# Reading the groove of a 14-3-3 protein with a minibinder

A lysine projects from the wall of the 14-3-3 groove and offers a partner both a positive charge and a long hydrocarbon stem. Our target is a eumetazoan 14-3-3 domain-containing protein, from a family known for holding phosphorylated peptides in this groove. The binder is a 69-residue minibinder with three helices and a long loop.

Target sequence: MDRSDLITKAKLAEQAERYDDMAQWMKKLTELGVELSNEERNLLSVAYKNVVGARRSAWRVLASIGTKSDDTESKQKMVKEYRVKVETELQDICNDVLKLLDDYLIEKSKTSDSQVFYLKMKGDYYRYLAEVAGEDKKKTIEDSQEAYQKAFETSKIDMQPTHPIRLGLALNFSVFYYEILGSPKKACELAKTAFDEAIADLDKLSEESYKDSTLIMQLLRDNLTLWTSDAASQEDGDADGQQEPENEN

Starting binder: MKLKYPKYTEEELDQIFKDFIEQERKAGYDYGEVPSDPDGLDTFPPEYQAALDQLYEYLKELKEQLKKQ

Folding the sequences together gives this model.
Amino acid sequence: MDRSDLITKAKLAEQAERYDDMAQWMKKLTELGVELSNEERNLLSVAYKNVVGARRSAWRVLASIGTKSDDTESKQKMVKEYRVKVETELQDICNDVLKLLDDYLIEKSKTSDSQVFYLKMKGDYYRYLAEVAGEDKKKTIEDSQEAYQKAFETSKIDMQPTHPIRLGLALNFSVFYYEILGSPKKACELAKTAFDEAIADLDKLSEESYKDSTLIMQLLRDNLTLWTSDAASQEDGDADGQQEPENEN
Amino acid sequence: MKLKYPKYTEEELDQIFKDFIEQERKAGYDYGEVPSDPDGLDTFPPEYQAALDQLYEYLKELKEQLKKQ
């Protein structure tokens, strides 16, 4: 099956909302061992985003159900067994992606855009593993951070502050600090620095990318607002009334 | 605000992006995933496209205000 046929099938699977099939065809494409185009890279990412996203969502639901104290022991056991089944599927999916990244995608990558994209993706999928890891999550966290850090350093050298991939990396890396490392100060610092640098570079945006960058900049602001509200609620709930000033002045 | 014809109030704009984030969370993503749309942003609901244009104009105004500091 040639490259063109695999892409056609992946697009049909996406339209049919058959993301497991989509991911398998993009996996086969990746295993051909050639560098992916931007379109093919995005198809791979979309496929696995949906495949792993379904398991992350299911895992969170089952974890929430399992914390309820009024369940019988029999139900608590069934919920745990089902959560473990979903968790195993999630881990298998993440390991598939990480193997594709390590064996094919990162090594074959020739541009800074793709190198940063794949290293961010590596950080993301180790982060998903860390979300479901028990007490032995230290190595998984370290691997996530290492990948994000390499992507971050490369993006600051080779990409403008408004580049959508650089902004998306800063967003995900800040979430890693907040949710995985429990480091809200570092998370806010990273997100605020990325936003402020993008504001200063805003006139460099092109007609083809300004919407992507604008969305991600808003997501950075939304996280900062949420995270500073959480920090304030740990003290007594009011630092300085973070109201946006009137636009007139 | 320097925008001549804002389509949304600030509250409406905030709600549009909150709804977007909530849909991503329901799909199993945290705030760290930029949506991938194979057809691009032009297939997003009209309020997303107009909201992004309005937000972009607001960001340009914010940059100009910071320069006057």
């Amino acid at each position: 099956m040639d490259r063109s046929d695999l892409i056609t099938k992946a697009k049909l699977a996406e339209q049919a909302e058959r993301y497991d099939d989509m991911a398998q065809w993009m996996k086969k494409l990746t295993e051909l061992g050639v560098e992916l185009s931007n379109e093919e890279r995005n198809l791979l990412s979309v496929a696995y985003k949906n495949v792993v996203g379904a398991r992350r969502s299911a895992w969170r639901v089952l974890a929430s159900i399992g914390t309820k104290s009024d369940d019988t022991e029999s139900k608590q056991k069934m919920v745990k067994e089902y959560r473990v089944k979903v968790e195993t599927e999630l881990q298998d999916i993440c390991n598939d992606v990480l193997k594709l990244l390590d064996d094919y995608l990162i090594e074959k990558s020739k541009t800074s855009d793709s190198q940063v994209f794949y290293l961010k993706m590596k950080g993301d999928y180790y982060r998903y593993l860390a979300e479901v890891a028990g007490e032995d999550k230290k190595k998984t966290i370290e691997d996530s951070q290492e990948a994000y850090q390499k992507a971050f350093e490369t993006s600051k050298i080779d990409m403008q502050p408004t580049h959508p991939i650089r902004l998306g990396l800063a967003l995900n890396f800040s979430v890693f600090y907040y949710e995985i490392l429990g480091s809200p100060k570092k998370a806010c610092e990273l997100a605020k620095t990325a936003f402020d640098e993008a504001i200063a570079d805003l006139d460099k945006l092109s007609e083809e990318s300004y919407k992507d960058s604008t969305l991600i900049m808003q997501l950075l602001r939304d996280n900062l607002t949420l995270w500073t509200s959480d920090a304030a609620s740990q003290e007594d709930g009011d630092a300085d009334g973070q109201q946006e000033p009137e636009n007139e002045n | 605000m320097k925008l001549k014809y804002p389509k949304y109030t600030e509250e409406e704009l905030d709600q549009i992006f909150k709804d977007f984030i909530e849909q991503e969370r329901k799909a199993g993503y945290d705030y760290g995933e930029v949506p991938s749309d194979p057809d691009g942003l032009d297939t997003f609901p009209p309020e997303y496209q107009a909201a992004l244009d309005q937000l972009y104009e607001y960001l340009k105004e914010l940059k100009e205000q910071l320069k006057k500091q």

All structures here are modeled, so every effect on binding is a prediction rather than a measurement.

The lysine is target Lys49, and it meets binder Glu24 in helix 1 and Tyr29 in the loop. Helix 1 also rests on target Leu215 and Leu219, while helix 3 covers a surface that includes target Phe195, Leu202 and Thr214. Each step makes one mutation in the template, meaning the best binder so far.

## The loop beside target Lys49

Per the model, Tyr29→Phe probably leaves affinity for the target about the same. The binder's tyrosine lies against target Lys49 and Gly53 and hydrogen-bonds to the Lys49 backbone. Phenylalanine lacks the hydroxyl and keeps only the packing with Lys49, which suggests that the ring matters more than the hydrogen bond. The template keeps tyrosine.

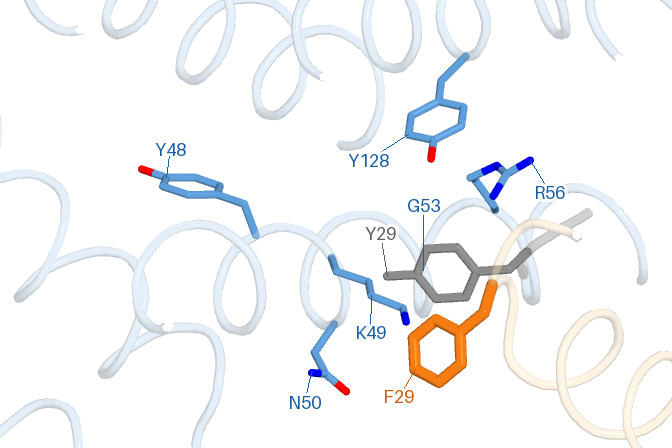
Tyr29→Phe, with the old side chain in gray, the new one in orange, and target residues including Lys49, Gly53 and Arg56 in blue. In every panel, a dashed line is a polar contact in that particular model; the description keeps to bonds found in a majority of the models.

With Tyr29→Asp, the predicted affinity of the binder for the target falls. Aspartate trades the tyrosine's contacts for a salt bridge with target Lys49. Elsewhere, binder Lys26 loses its backbone hydrogen bond to target Ser57, and binder Val34 leaves target Ile216. A complementary charge seems a poor substitute for a ring along the lysine's stem, and tyrosine stays.

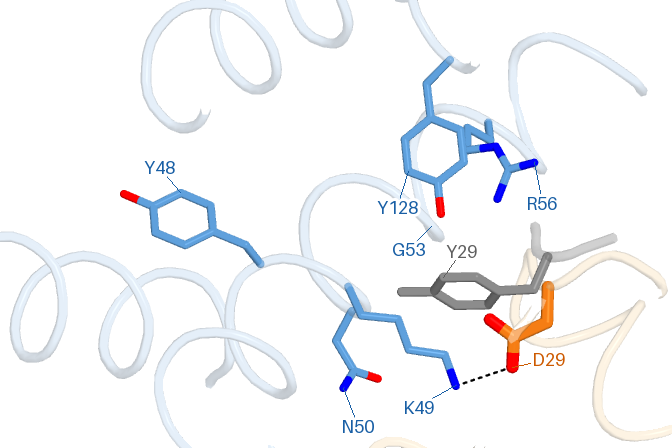
Tyr29→Asp beside target Lys49, Gly53, Arg56 and Tyr128.

## Helix 3 around target Thr214

All told, the Leu52→Phe variant is predicted to bind the target far more weakly. The binder's leucine fits against target Lys211 and Leu215. With phenylalanine, the binder cannot be placed reliably, so there are no new contacts to interpret. The rigid ring may be too bulky for this spot, and the template retains leucine.

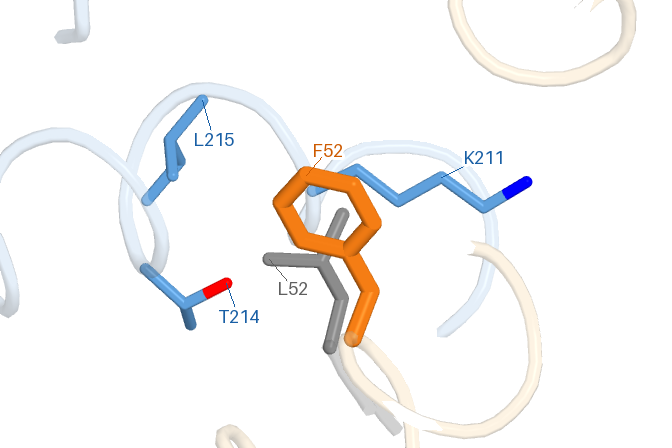
Leu52→Phe with target Lys211, Thr214 and Leu215.

Computed for Leu55→Ile: tighter binding to the target. Either side chain touches target Thr214 and Gln218, but binder Leu52 now reaches Thr214 as well. Isoleucine has the same size as leucine and branches closer to the backbone, which may seat the helix more snugly. This variant becomes the template, and the following steps start from its contacts.

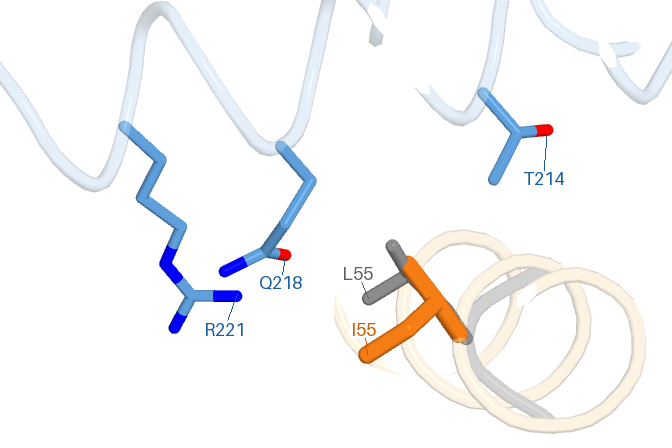
Leu55→Ile with target Thr214, Gln218 and Arg221.

## The loops and helix 1 along the groove

The Val34→Ala variant, set against the template, is a weaker binder in the model. In the binder's loop, valine nestles against target Leu171 and Ile216 while its backbone hydrogen-bonds to target Lys120 and Asn172. Of these contacts alanine keeps only the Asn172 bond, and it rests on target Gly168.

The pose also shifts: binder Ser36 meets target Val46, binder Glu24 and Tyr29 lose their polar links to target Lys49, and binder Tyr31 loses its hydrogen bond to target Glu179. Valine's bulk probably holds the loop in register, and it is retained.

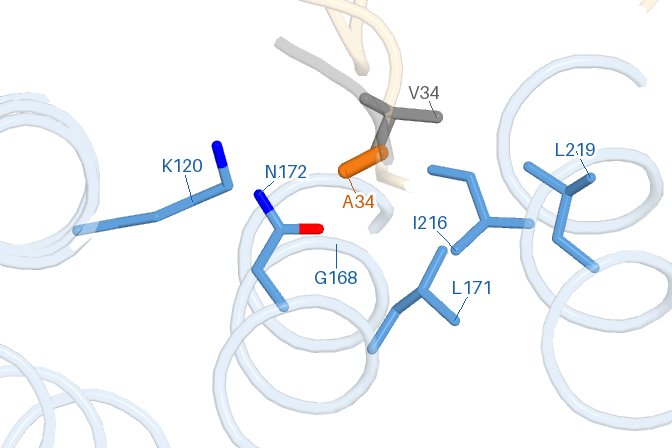
Val34→Ala among target Lys120, Gly168, Leu171, Asn172 and Ile216.

Per the model, Thr43→Lys probably lowers affinity for the target. This loop threonine has no lasting partner on the target, and lysine only grazes target Glu14. In helix 3, binder Asp53 gains packing with target Tyr210, while binder Leu59 leaves target Thr214. These small changes do not clearly explain the result. Threonine stays.

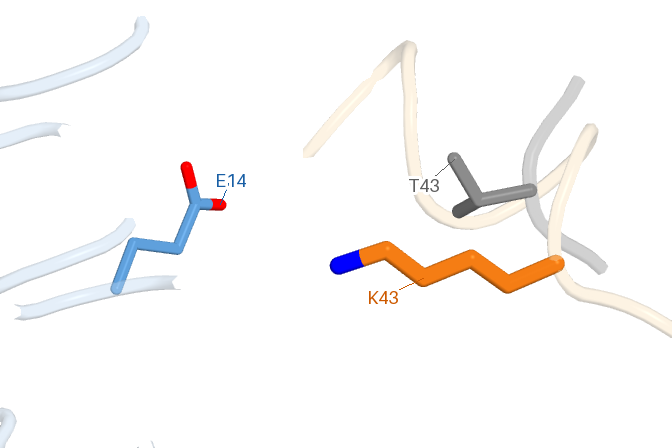
Thr43→Lys near target Glu14.

With Phe17→Tyr, the binder's modeled affinity drops. The helix 1 phenylalanine touches target Gln218, and tyrosine extends that contact to Leu219 and Asp222. However, binder Tyr31 loses its hydrogen bond to target Glu179. The added hydroxyl may be costly to bury, or may disturb the loop indirectly, so touching more of the target need not help. The template keeps phenylalanine.

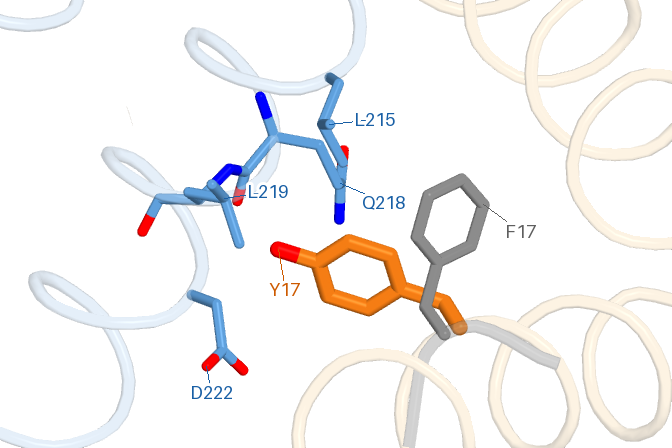
Phe17→Tyr against target Leu215, Gln218, Leu219 and Asp222.

All told, the Glu24→Asp variant is expected to bind the target much more weakly. Glutamate reaches from helix 1 to form a salt bridge with target Lys49, whereas aspartate, one methylene shorter, finds no stable partner. Binder Lys26 and Leu59 also lose target Ser57 and Thr214 respectively, although binder Tyr58 gains contact with target Arg221. The charge apparently needs sufficient reach, and glutamate is kept.

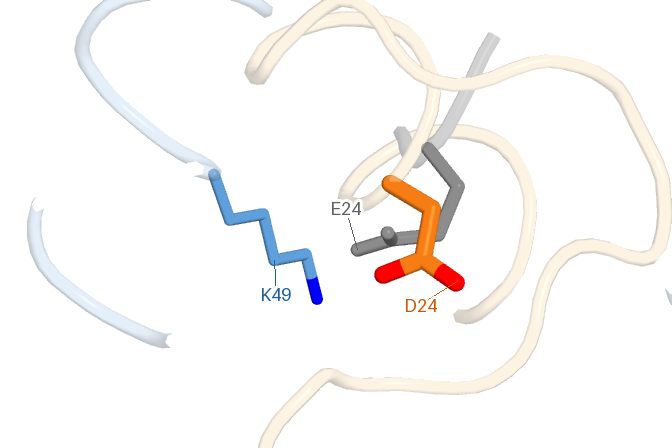
Glu24→Asp with target Lys49.

Computed for Asp37→Lys: weaker binding to the target. The loop aspartate sits against target Asn42 and Phe117, but lysine settles on nothing. Farther back along the loop, binder Tyr29 loses its hydrogen bond to target Lys49, and binder Tyr31 lets go of target Asn223 and Leu226. A long positive side chain plausibly fits poorly in a groove already rich in basic residues. Aspartate remains.

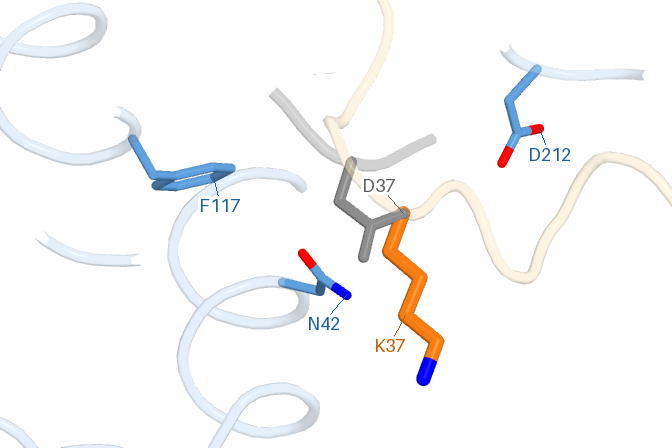
Asp37→Lys near target Asn42, Phe117 and Asp212.

The Arg25→Ile variant, set against the template, is predicted to be a far weaker binder. In helix 1, arginine only brushes target Arg60, and isoleucine only brushes target Ser57, so the local contacts explain little.

The larger changes lie elsewhere. Binder Asp30 gains salt bridges with target Arg56 and Arg127, but binder Glu24 and Tyr29 lose their polar links to target Lys49, and binder Tyr31 its bond to target Glu179. Arginine may help shape the passage from helix to loop, and it stays in the template.

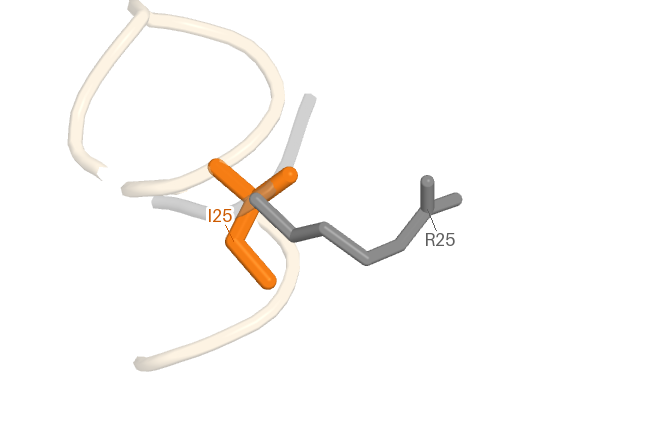
Arg25→Ile, with no target residue near enough to be drawn.

## The charged center and its flanking helices

Per the model, Glu33→Asp probably reduces affinity for the target. The loop glutamate forms salt bridges with target Arg56 and Arg127, much as a phosphate might, despite lying near target Glu131. Aspartate pairs instead with target Lys120, close to the like charge of target Asp124, and binder Tyr31 loses target Glu179 and Asn223. The shorter acid seems to rearrange the loop, and it is not carried forward.

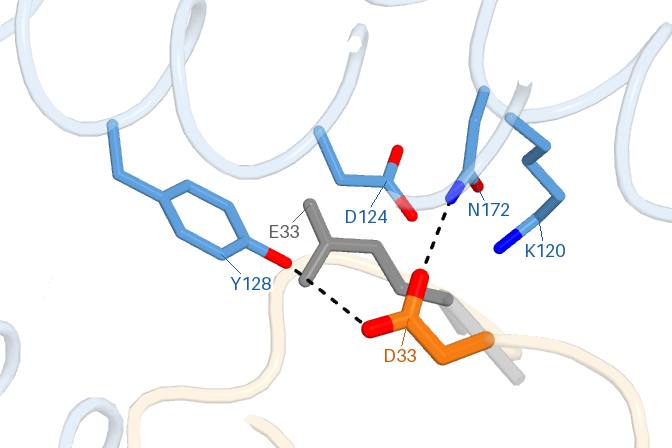
Glu33→Asp, with the old binder laid onto the new pose, near target Lys120, Asp124, Tyr128 and Asn172.

With Ile55→Met, predicted affinity falls sharply. Methionine in helix 3 touches the same target residues as isoleucine, Thr214 and Gln218. The losses appear in the loop, where binder Tyr31 and Val34 no longer hydrogen-bond to target Glu179 and Asn172 respectively. Since leucine, isoleucine and methionine share their partners here, shape is the likely difference, with compact branching preferred. Isoleucine stays.

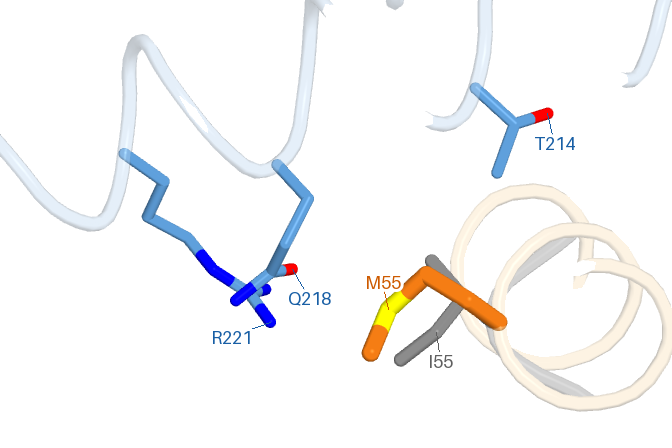
Ile55→Met beside target Thr214, Gln218 and Arg221.

All told, the Pro35→Asp variant binds far more weakly in the model. The loop proline leans on target Lys49. Aspartate preserves that contact and adds a hydrogen bond to target Ser45, but brings its charge near target Asp124. Binder Lys26 and Tyr31 lose backbone hydrogen bonds to target Ser57 and Asn223, and binder Leu59 leaves target Thr214. Repulsion and the loss of proline's rigidity may both contribute. The template keeps proline.

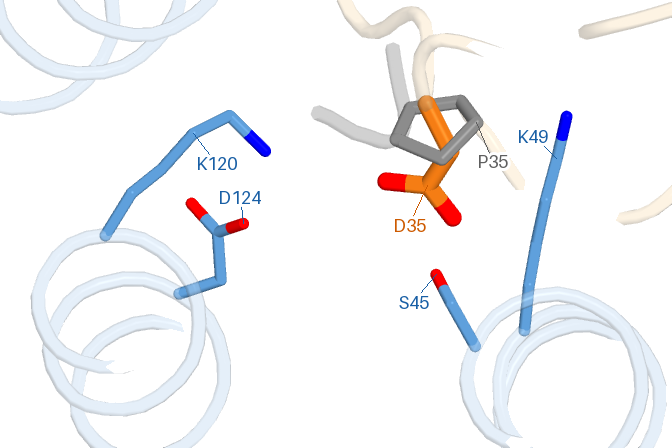
Pro35→Asp among target Ser45, Lys49, Lys120 and Asp124.

Computed for Phe20→Met: weaker binding to the target. Both side chains reach from helix 1 to target Leu215. With methionine, however, binder Tyr31 loses its hydrogen bond to target Glu179, and binder Val34 loses target Leu171 and Asn172. The flat ring may support the helix, and through it the loop, better than a flexible chain. Phenylalanine is retained.

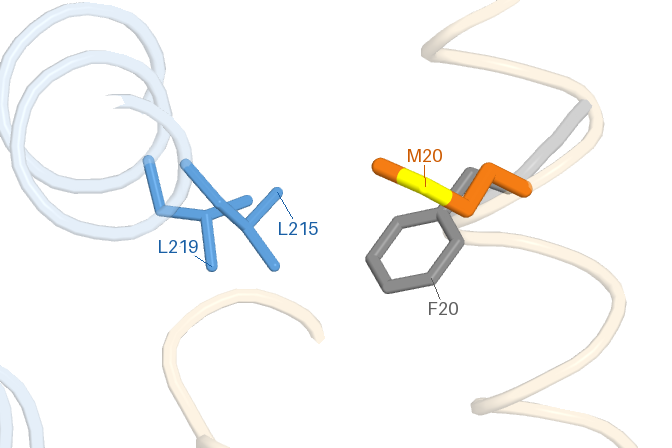
Phe20→Met with target Leu215 and Leu219.

The Glu33→His variant, set against the template, is expected to be a much weaker binder. The mutation removes the carboxylate that pairs with target Arg56 and Arg127, and no trustworthy arrangement of the complex emerges. Taken with the aspartate result, this suggests that the position needs both negative charge and length. Glutamate stays.

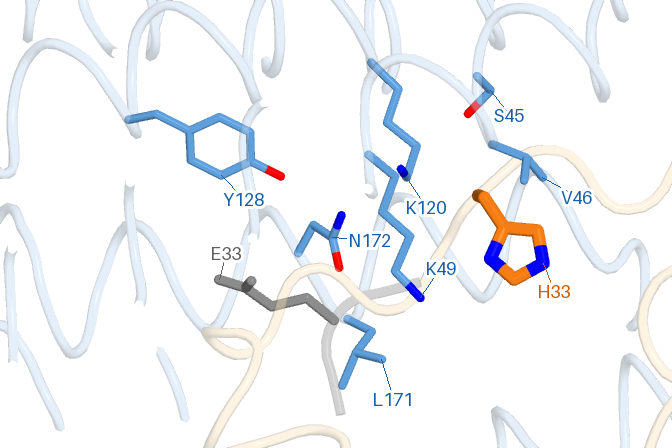
Glu33→His, with the variant laid onto the earlier design's pose, near target Lys49, Lys120, Tyr128 and Asn172.

## The groove walls at target Lys49 and Leu219

Per the model, Tyr29→Gln probably lowers affinity for the target. In the current template, tyrosine lies across target Lys49, Gly53 and Arg56. Glutamine still touches and hydrogen-bonds to Lys49 and adds a backbone bond to target Arg60, but gives up the broader packing.

Binder Asp30 now pairs with target Arg56 and Arg127, near the like charge of target Glu131, while binder Glu24 loses target Lys49 and binder Tyr31 loses target Glu179. Only phenylalanine matches tyrosine among the replacements tried, which points to the aromatic ring as the useful feature. The template is unchanged.

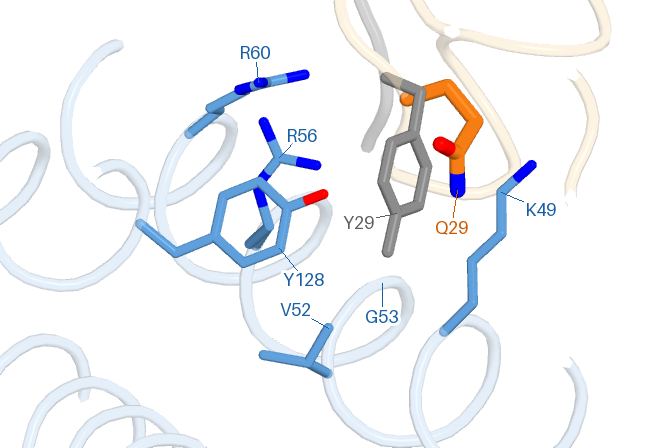
Tyr29→Gln beside target Lys49, Gly53, Arg56 and Arg60.

With Ile21→Lys, the predicted affinity of the binder for the target rises. The helix 1 isoleucine rests on target Leu219. Lysine maintains that contact and extends to target Asp222, forming a salt bridge. Its stem apparently does the hydrophobic work while its tip adds a matching charge. Binder Gln49 loses a hydrogen bond to target Lys211, and binder Leu52 leaves target Thr214, but the gain seems to outweigh these losses. This variant becomes the template.

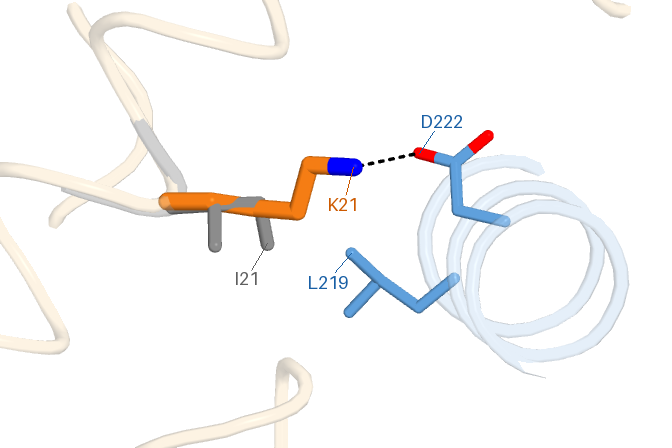
Ile21→Lys with target Leu219 and Asp222.

## The interface as a whole

The best design carries Leu55→Ile and Ile21→Lys. It is predicted to bind far better than the starting binder, and its interface is modeled with confidence.

Final binder: MKLKYPKYTEEELDQIFKDFKEQERKAGYDYGEVPSDPDGLDTFPPEYQAALDQIYEYLKELKEQLKKQ

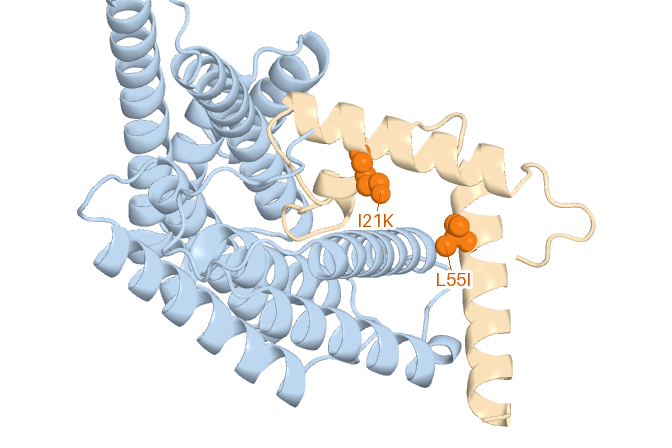
The final complex, with the target in pale blue, the binder in pale orange, and the side chains from Ile21→Lys and Leu55→Ile as orange spheres.

In the binder's loop, the predictions favor an aromatic ring at position 29 against target Lys49, and glutamate at 33 to reach target Arg56 and Arg127. They also favor valine at 34 against target Leu171, proline at 35, and aspartate over lysine at 37 beside target Asn42. Binder Tyr31 is never mutated, but its hydrogen bond to target Glu179 disappears in many of the poorer variants and looks worth preserving.

In helix 1, the predictions favor phenylalanines at 17 and 20 over target Leu215, lysine at 21 spanning target Leu219 and Asp222, and glutamate at 24 for target Lys49. In helix 3, they favor branched aliphatic side chains, with leucine at 52 and isoleucine at 55.

They disfavor shortening the binder's salt-bridging glutamates, bringing an acid near target Asp124, putting phenylalanine at binder position 52, and using flexible methionine at 20 or 55. They also favor keeping binder Arg25 and Thr43 over the replacements tried, a reminder that a residue with little target contact is not necessarily free to change.